Biochemist: The target is the Disease resistance R13L4/SHOC-2-like LRR domain-containing protein from Rotaria, possibly just one domain of it.

Target: MFNSNLNWDGIPTKIKRAIETSLEHLDEHKFILNDTNIEFIDDYCWDLITCHLKQLLYMNMAHNKLKNLPSHISNLIHLKTLNLTNNHLEKLPPAIISLSHLRILKLGHNHLCSLPRSFGSLKSLEILDLTGNDLHEDSLTNDFFQLSNIYWM

Starting nanobody, numbered sequentially: QVQLQESGGGLVQAGGSLRLSCAKSGRGYDIFSMGWFRQAPGKEREFVAAITWSGGSTNYADSVKGRFTILRDKGMNTAYLQMNSLEPEDTAVYYCAAIGKNPANRSVRIFWGQGTQVTVSS

Structure prediction before any mutation:
Amino acid sequence: MFNSNLNWDGIPTKIKRAIETSLEHLDEHKFILNDTNIEFIDDYCWDLITCHLKQLLYMNMAHNKLKNLPSHISNLIHLKTLNLTNNHLEKLPPAIISLSHLRILKLGHNHLCSLPRSFGSLKSLEILDLTGNDLHEDSLTNDFFQLSNIYWM
Amino acid sequence: QVQLQESGGGLVQAGGSLRLSCAKSGRGYDIFSMGWFRQAPGKEREFVAAITWSGGSTNYADSVKGRFTILRDKGMNTAYLQMNSLEPEDTAVYYCAAIGKNPANRSVRIFWGQGTQVTVSS
Repeated sequence: MFNSNLNWDGIPTKIKRAIETSLEHLDEHKFILNDTNIEFIDDYCWDLITCHLKQLLYMNMAHNKLKNLPSHISNLIHLKTLNLTNNHLEKLPPAIISLSHLRILKLGHNHLCSLPRSFGSLKSLEILDLTGNDLHEDSLTNDFFQLSNIYWM
Repeated sequence: QVQLQESGGGLVQAGGSLRLSCAKSGRGYDIFSMGWFRQAPGKEREFVAAITWSGGSTNYADSVKGRFTILRDKGMNTAYLQMNSLEPEDTAVYYCAAIGKNPANRSVRIFWGQGTQVTVSS
């Protein structure tokens, strides 16, 4: 058990529970916070996640109301699966391209109209779900084809 | 359903030229872009060239810049890869790919051809 002096006061109960569950099952390398109607995860909560759960392989935050994903996501350098299906995302942080081990990225049913520059540098991607967004021809310019391992979209 | 059919591969001597074609058939998707990839035996598939369908903007891998040209003919639903000054290192199976969006349900898909062999002898 990690001995932490972090202050848990003011942390939304659902986020605290998700972090505690992940800490109780550290060998599974999973963070689950789906279907909780969360609109926002503040910087302090993100610091807790990325500091104490840095070995995460799987993160599921599907079916929430998130409008953004901050650059802290780049601290989860081992992440292989990121599920953000059914949120309110309008853009992705450029830092997402640092997730060099990412194999599965689910972004369906958001409000994305573009992808970050150099998105094609995510060389490990095998599954990418972009269904139900506002993408155009210009959203998927030349960089997108650099995703040479994609089997499914 | 979208289907992609490559043609134009074959055997050519070093310094020679080949032109690949990729014909798109089927319905249901608005094509955003088409491109070419290649895979040599024992190597990972690598990007070669791509073109945006409406705008005609092109992108090339560094290894083929100045030697290869990608073109599209929207009326024929066909992309072409003109390959000049071929080298033995260009030997590979060449795959056509297309990215499209289904306007009815907004799905975004990548479609792959079956591939065509290009062999460059020294």

Structural biologist: All structures and outcomes here are computed predictions, unconfirmed by experiment.

Biochemist: The binder first takes S to K at position 54, N to G at 59 and S to L at 107. The old residues respectively hydrogen-bond to target E137, contact N142 and contact T131. How should target engagement respond?

Structural biologist: It is predicted to be far weaker. No reliable pose emerges, and no single substitution can be blamed. The starting design remains the baseline.

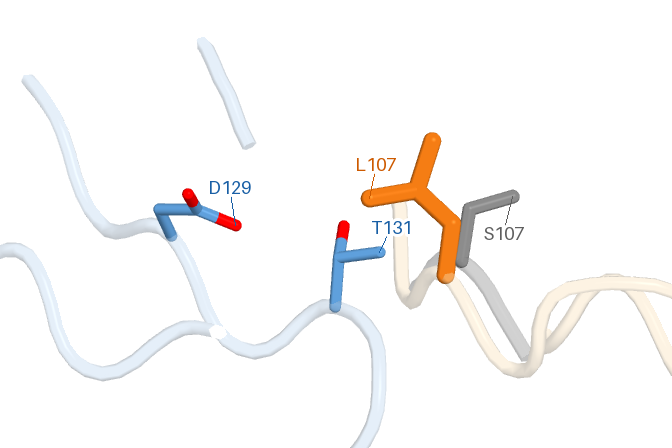
S to L at position 107, overlaid on the earlier pose near target D129 and T131, with the old side chain gray, the new orange and target residues blue. The close-ups each come from a single predicted structure, whose polar contacts are dashed; a bond that most other predictions lack is treated as absent in the text.

Biochemist: Take G to N at position 35, in CDR1, where glycine grazes target F145. Is affinity gained or lost?

Structural biologist: Neither; predicted affinity is conserved, so the baseline stands. N35 meets F145 while binder F37 loses it, perhaps an even trade.

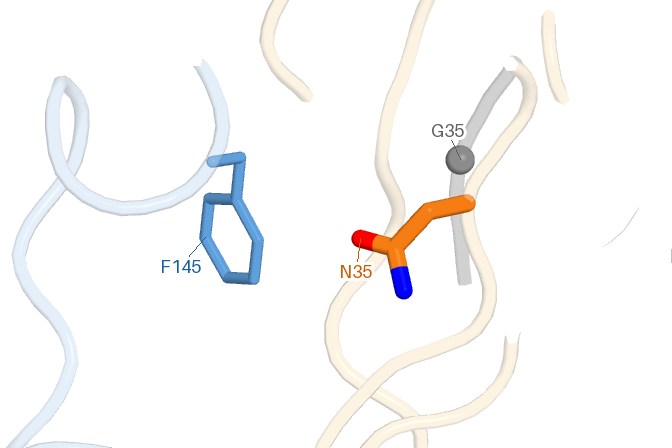
G to N at position 35, beside target F145.

Biochemist: Try A to Q at position 50, A to I at 97 and K to W at 101. A50 contacts target F145, A97 brushes it, and K101 hydrogen-bonds to the L135 backbone. Does binding go down?

Structural biologist: No, modelled binding stays level, and none is kept. Q50 and I97 both lie against F145, but W101 loses the hydrogen bond. Gains and losses may cancel.

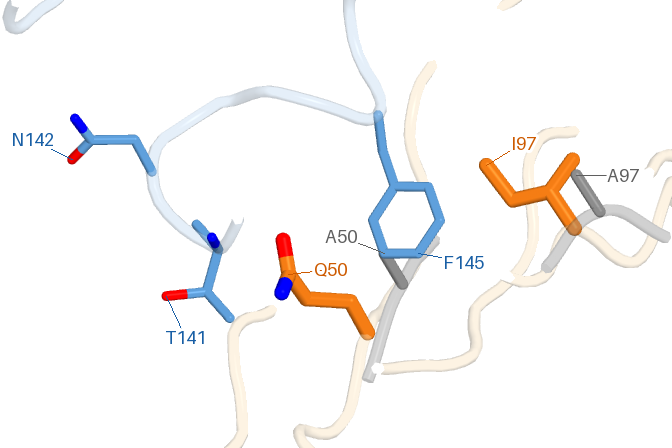
A to Q at position 50 and A to I at 97, near target T141, N142 and F145.

Biochemist: Consider F to H at position 32, S to A at 54 and A to V at 97. F32 rests against target L135, H136, E137 and L140; S54 bonds to E137; A97 skims F145. What happens to binding?

Structural biologist: The prediction weakens sharply, with no dependable pose, so all are dropped. Polar histidine may suit the leucines poorly, but its effect isn't isolated.

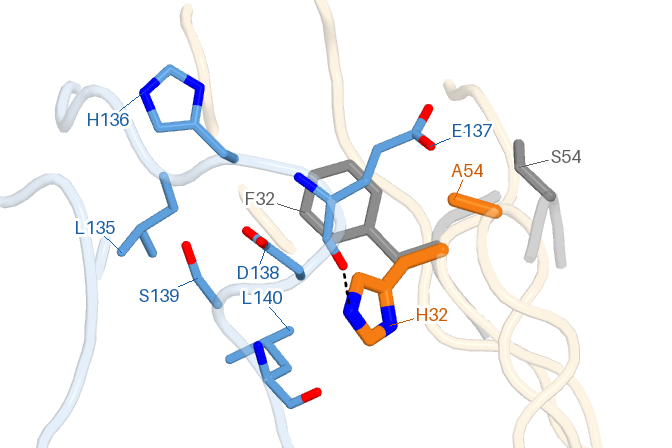
F to H at position 32 and S to A at 54, beside target L135 through L140.

Biochemist: In CDR2, the binder's threonine leans on target E137. Predict the consequence of T to L at position 52.

Structural biologist: Probably no change in engagement, so threonine stays. Leucine contacts the same glutamate, and its extra hydrophobic bulk apparently adds little there.

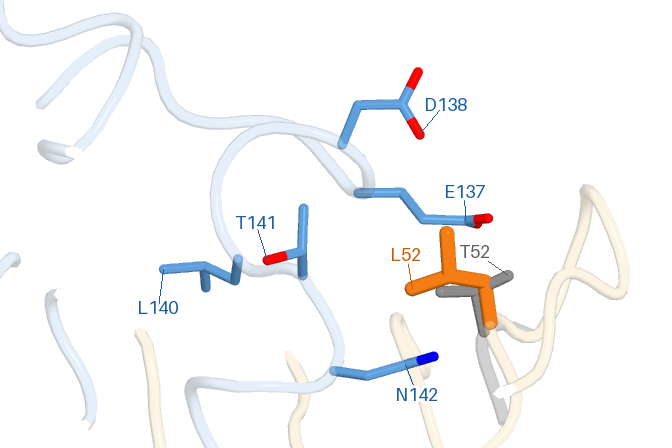
T to L at position 52, near target E137, T141 and N142.

Biochemist: Does I to W at position 99 raise or lower affinity? This CDR3 isoleucine nestles against target L140, F144 and F145.

Structural biologist: Predicted affinity falls steeply, and no convincing pose remains. The large indole may not fit a spot shaped for isoleucine, which stays.

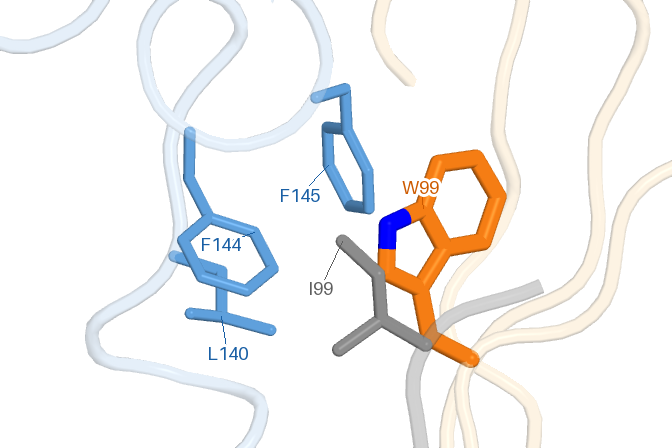
I to W at position 99, beside target L140, F144 and F145.

Biochemist: Now take I to G at position 31, S to T at 33 and S to K at 107. I31 grazes target E137, S33 contacts F145 and S107 contacts T131. Does binding drop?

Structural biologist: Yes, drastically in the prediction, so the baseline holds. With no trustworthy pose, contacts cannot explain why.

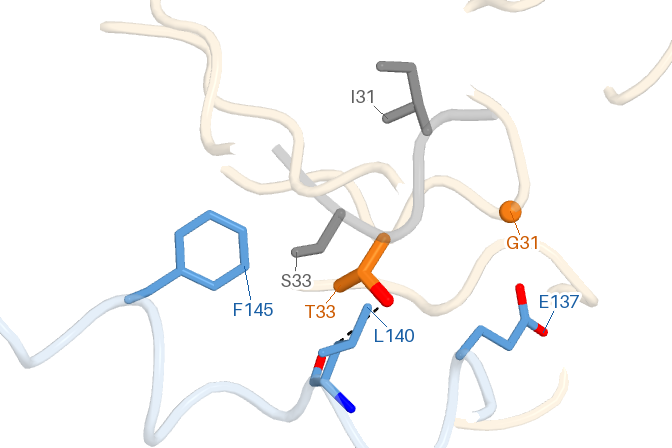
I to G at position 31 and S to T at 33, near target E137, L140 and F145.

Biochemist: What does G to R at position 55 do to binding? This CDR2 glycine's backbone hydrogen-bonds to target E137.

Structural biologist: It strengthens predicted binding, giving a new baseline. The backbone bond survives, and positive charge plausibly suits the acidic E137 and D138. Elsewhere, binder N105 picks up target T131 and G132 while F47 and A50 release F145, so the cause may be partly indirect.

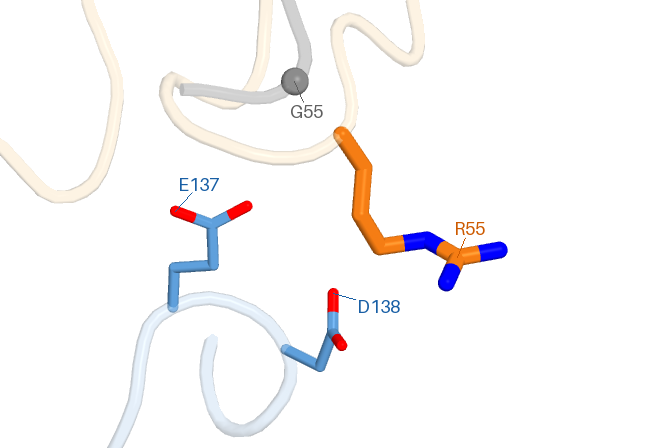
G to R at position 55, beside target E137 and D138.

Biochemist: Predict the effect of I to T at position 99, again replacing the isoleucine against target L140, F144 and F145.

Structural biologist: Probably weaker engagement, so isoleucine stays. Threonine keeps both phenylalanines but loses L140. Being smaller and polar, it likely covers this hydrophobic patch less well.

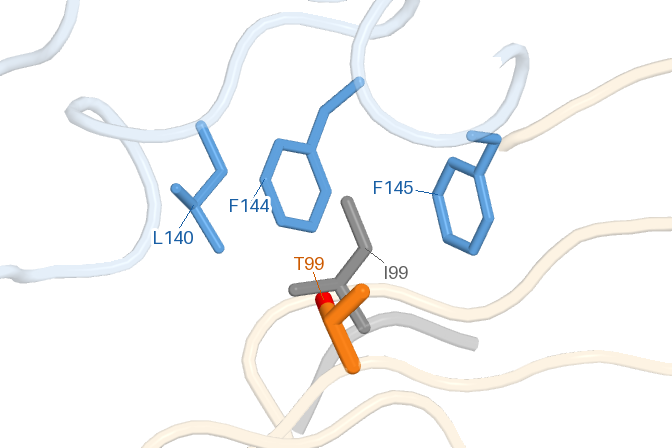
I to T at position 99, beside target L140, F144 and F145.

Biochemist: Combine F to L at position 32, G to L at 35 and S to A at 54. F32 covers target L135, H136, E137 and L140, G35 skims F145, and S54 bonds to E137. Is affinity gained or lost?

Structural biologist: Lost, in the prediction, so none is kept. L35 reaches F145, but L32 misses both leucines and A54 retains only its backbone bond. Either loss could matter.

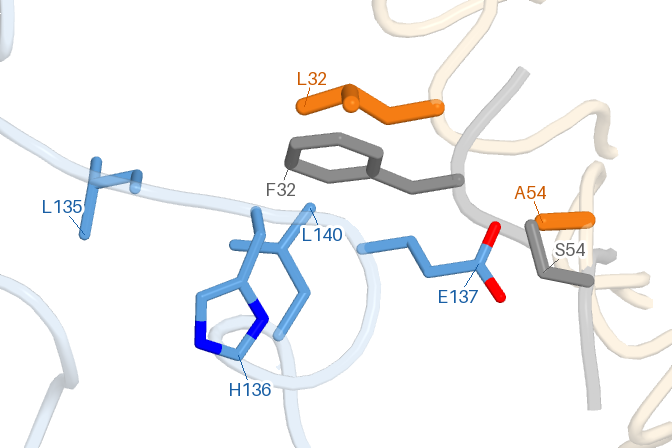
F to L at position 32 and S to A at 54, near target L135, H136, E137 and L140.

Biochemist: Next come S to T at position 54, N to F at 59 and I to L at 110. S54 bonds to target E137, N59 now just brushes N142, and I110 contacts F144, F145 and W152. Does binding decline?

Structural biologist: Yes, modelled binding falls far, without a credible pose, and the baseline stays. Two substitutions look conservative, but that doesn't convict the third.

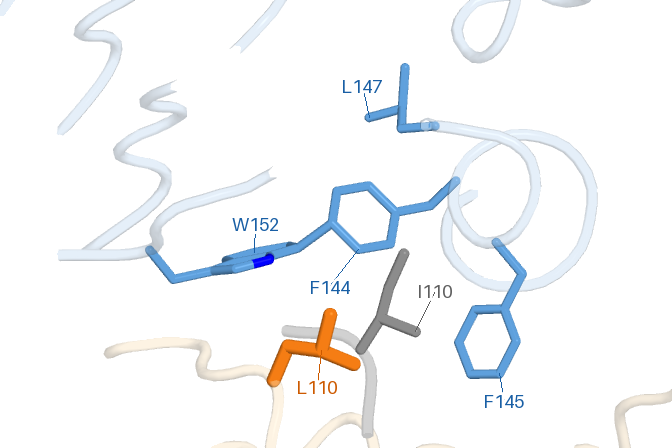
I to L at position 110, near target F144, F145, L147 and W152.

Biochemist: Take G to E at position 35, A to P at 97 and R to P at 106. G35 grazes target F145 and A97 now contacts it. R106 hydrogen-bonds to the G132 and N133 backbone and salt-bridges D134. What happens to binding?

Structural biologist: It is predicted to weaken greatly, with no reliable pose, so all are discarded. Proline cannot replace arginine's bonds, though backbone strain or glutamate beside an aromatic ring could also contribute.

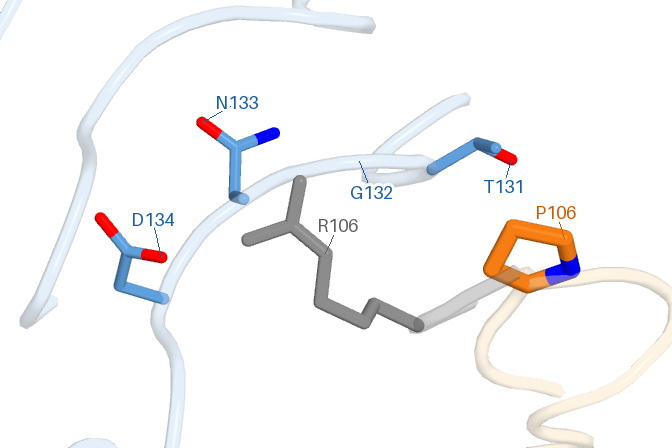
R to P at position 106, overlaid on the earlier pose near target T131 through D134.

Biochemist: What do you expect from R to G at position 109, where the CDR3 arginine lies against target W152?

Structural biologist: Probably weaker engagement, so arginine stays. Glycine scarcely reaches W152. Arginine can stack on an indole ring, and glycine may also loosen the loop.

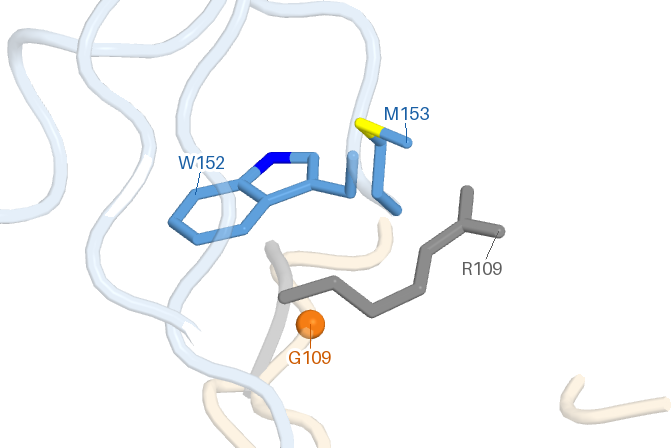
R to G at position 109, near target W152 and M153.

Biochemist: Does S to M at position 33 gain or lose affinity? In the baseline, this CDR1 serine only skims target F145.

Structural biologist: It gains a great deal of predicted affinity and becomes the baseline. Methionine contacts T141, N142 and F145. Its long, flexible side chain probably fills space that serine leaves empty.

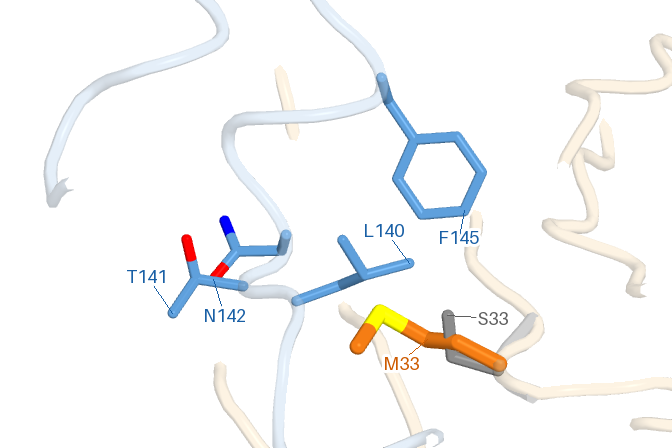
S to M at position 33, beside target L140, T141, N142 and F145.

Biochemist: With I to L at position 99, against target L140, F144 and F145, does binding go down?

Structural biologist: Yes, sharply in the prediction, so isoleucine stays. Leucine keeps all three contacts and adds W152, but binder M33 loses T141 and N142. Different branching may shift the neighboring packing. Together with tryptophan and threonine, this suggests the site demands a particular shape as well as hydrophobicity.

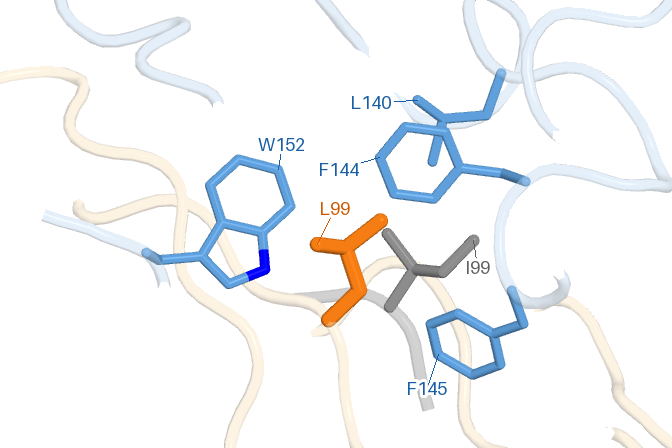
I to L at position 99, near target L140, F144, F145 and W152.

Biochemist: Try M to S at position 33, S to N at 57 and N to T at 105. M33 contacts target T141, N142 and F145, S57 has no lasting contact, and N105 touches T131 and bonds backbone-to-backbone with G132. What does that do to binding?

Structural biologist: Modelled binding weakens greatly, so none is kept. S33 only brushes F145, N57 stays unengaged, and T105 keeps G132 but loses T131. Losing methionine is the likeliest cause, given its large effect alone.

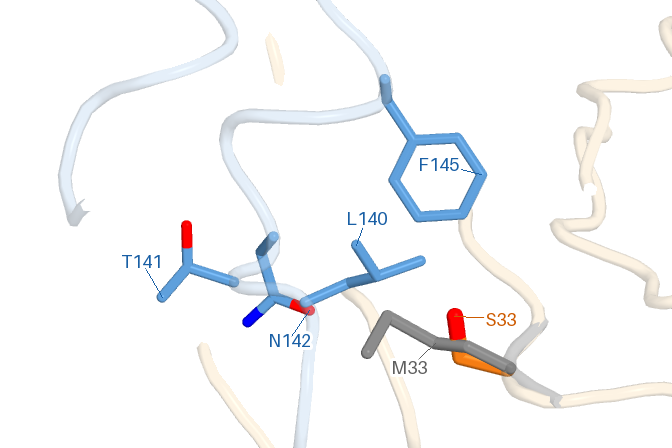
M to S at position 33, beside target L140, T141, N142 and F145.

Biochemist: Predict the consequence of D to I at position 30, P to I at 103 and S to G at 107. Only S107 has a persistent contact, with target T131.

Structural biologist: Probably stronger engagement, and all three enter the baseline. Neither isoleucine holds a contact, G107 merely skims L130 and T131, and binder T52 picks up E137. These contacts hardly explain the gain; altered loop shape might, but no substitution can be singled out.

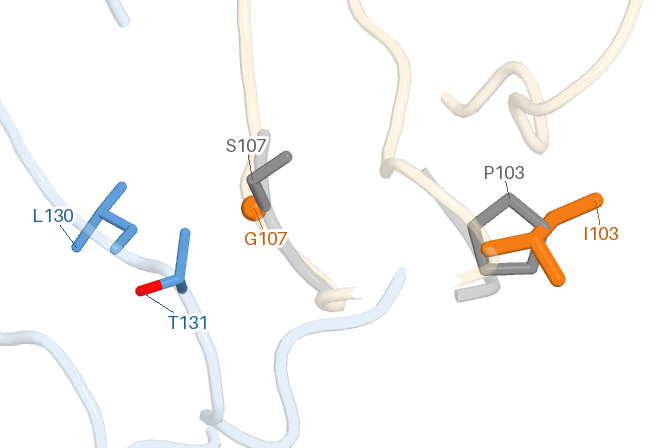
P to I at position 103 and S to G at 107, near target L130 and T131.

Biochemist: Is affinity gained or lost with F to R at position 32, replacing the ring against target L135, H136, E137 and L140?

Structural biologist: Predicted affinity drops heavily, so phenylalanine stays. Arginine only grazes E137, and binder K101 and R106 lose hydrogen bonds to L135 and N133. Despite the nearby glutamate, this spot seems to need a broad hydrophobic ring, consistent with the histidine and leucine rounds.

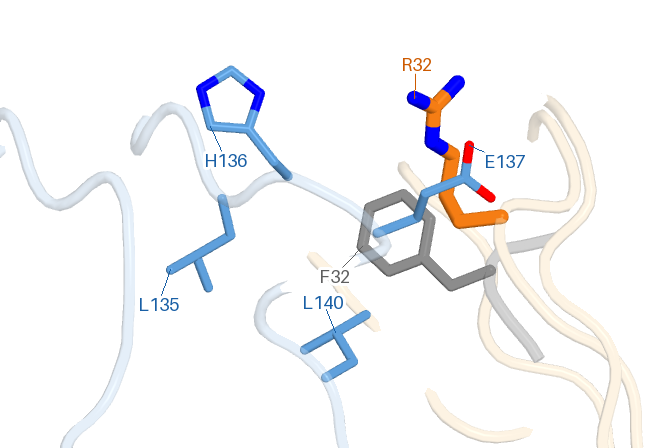
F to R at position 32, beside target L135, H136, E137 and L140.

Biochemist: Which design is best overall?

Structural biologist: The one with I30, M33, R55, I103 and G107. It has a confidently modelled interface and is predicted to bind far better than the start.

Its sequence: QVQLQESGGGLVQAGGSLRLSCAKSGRGYIIFMMGWFRQAPGKEREFVAAITWSRGSTNYADSVKGRFTILRDKGMNTAYLQMNSLEPEDTAVYYCAAIGKNIANRGVRIFWGQGTQVTVSS

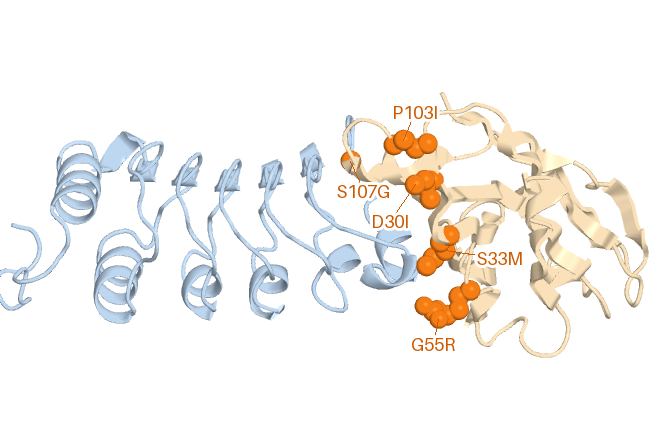
The final complex, with the target pale blue, the binder pale orange and side chains differing from the start as orange spheres.

Biochemist: What does this target want from a binder?

Structural biologist: The predictions favor closely fitted hydrophobic side chains over the target's L135, L140, F144 and F145. That means an aromatic ring at binder position 32, methionine at 33 reaching T141, N142 and F145, and isoleucine at 99 against both phenylalanines. Binder F37, A97, V108 and I110 complete that surface.

Around it, they favor positive charge and hydrogen bonds. In the final model, binder R55 salt-bridges target D138 and R106 salt-bridges D134. Binder T52, S54 and R55 hydrogen-bond to E137, while K101, N105 and R106 bond to the target backbone at L135, G132 and N133.

They argue against arginine at 32, against tryptophan, threonine or even leucine at 99, and against glycine at 109. Merely adding contact with F145, as from position 35, brings no predicted gain.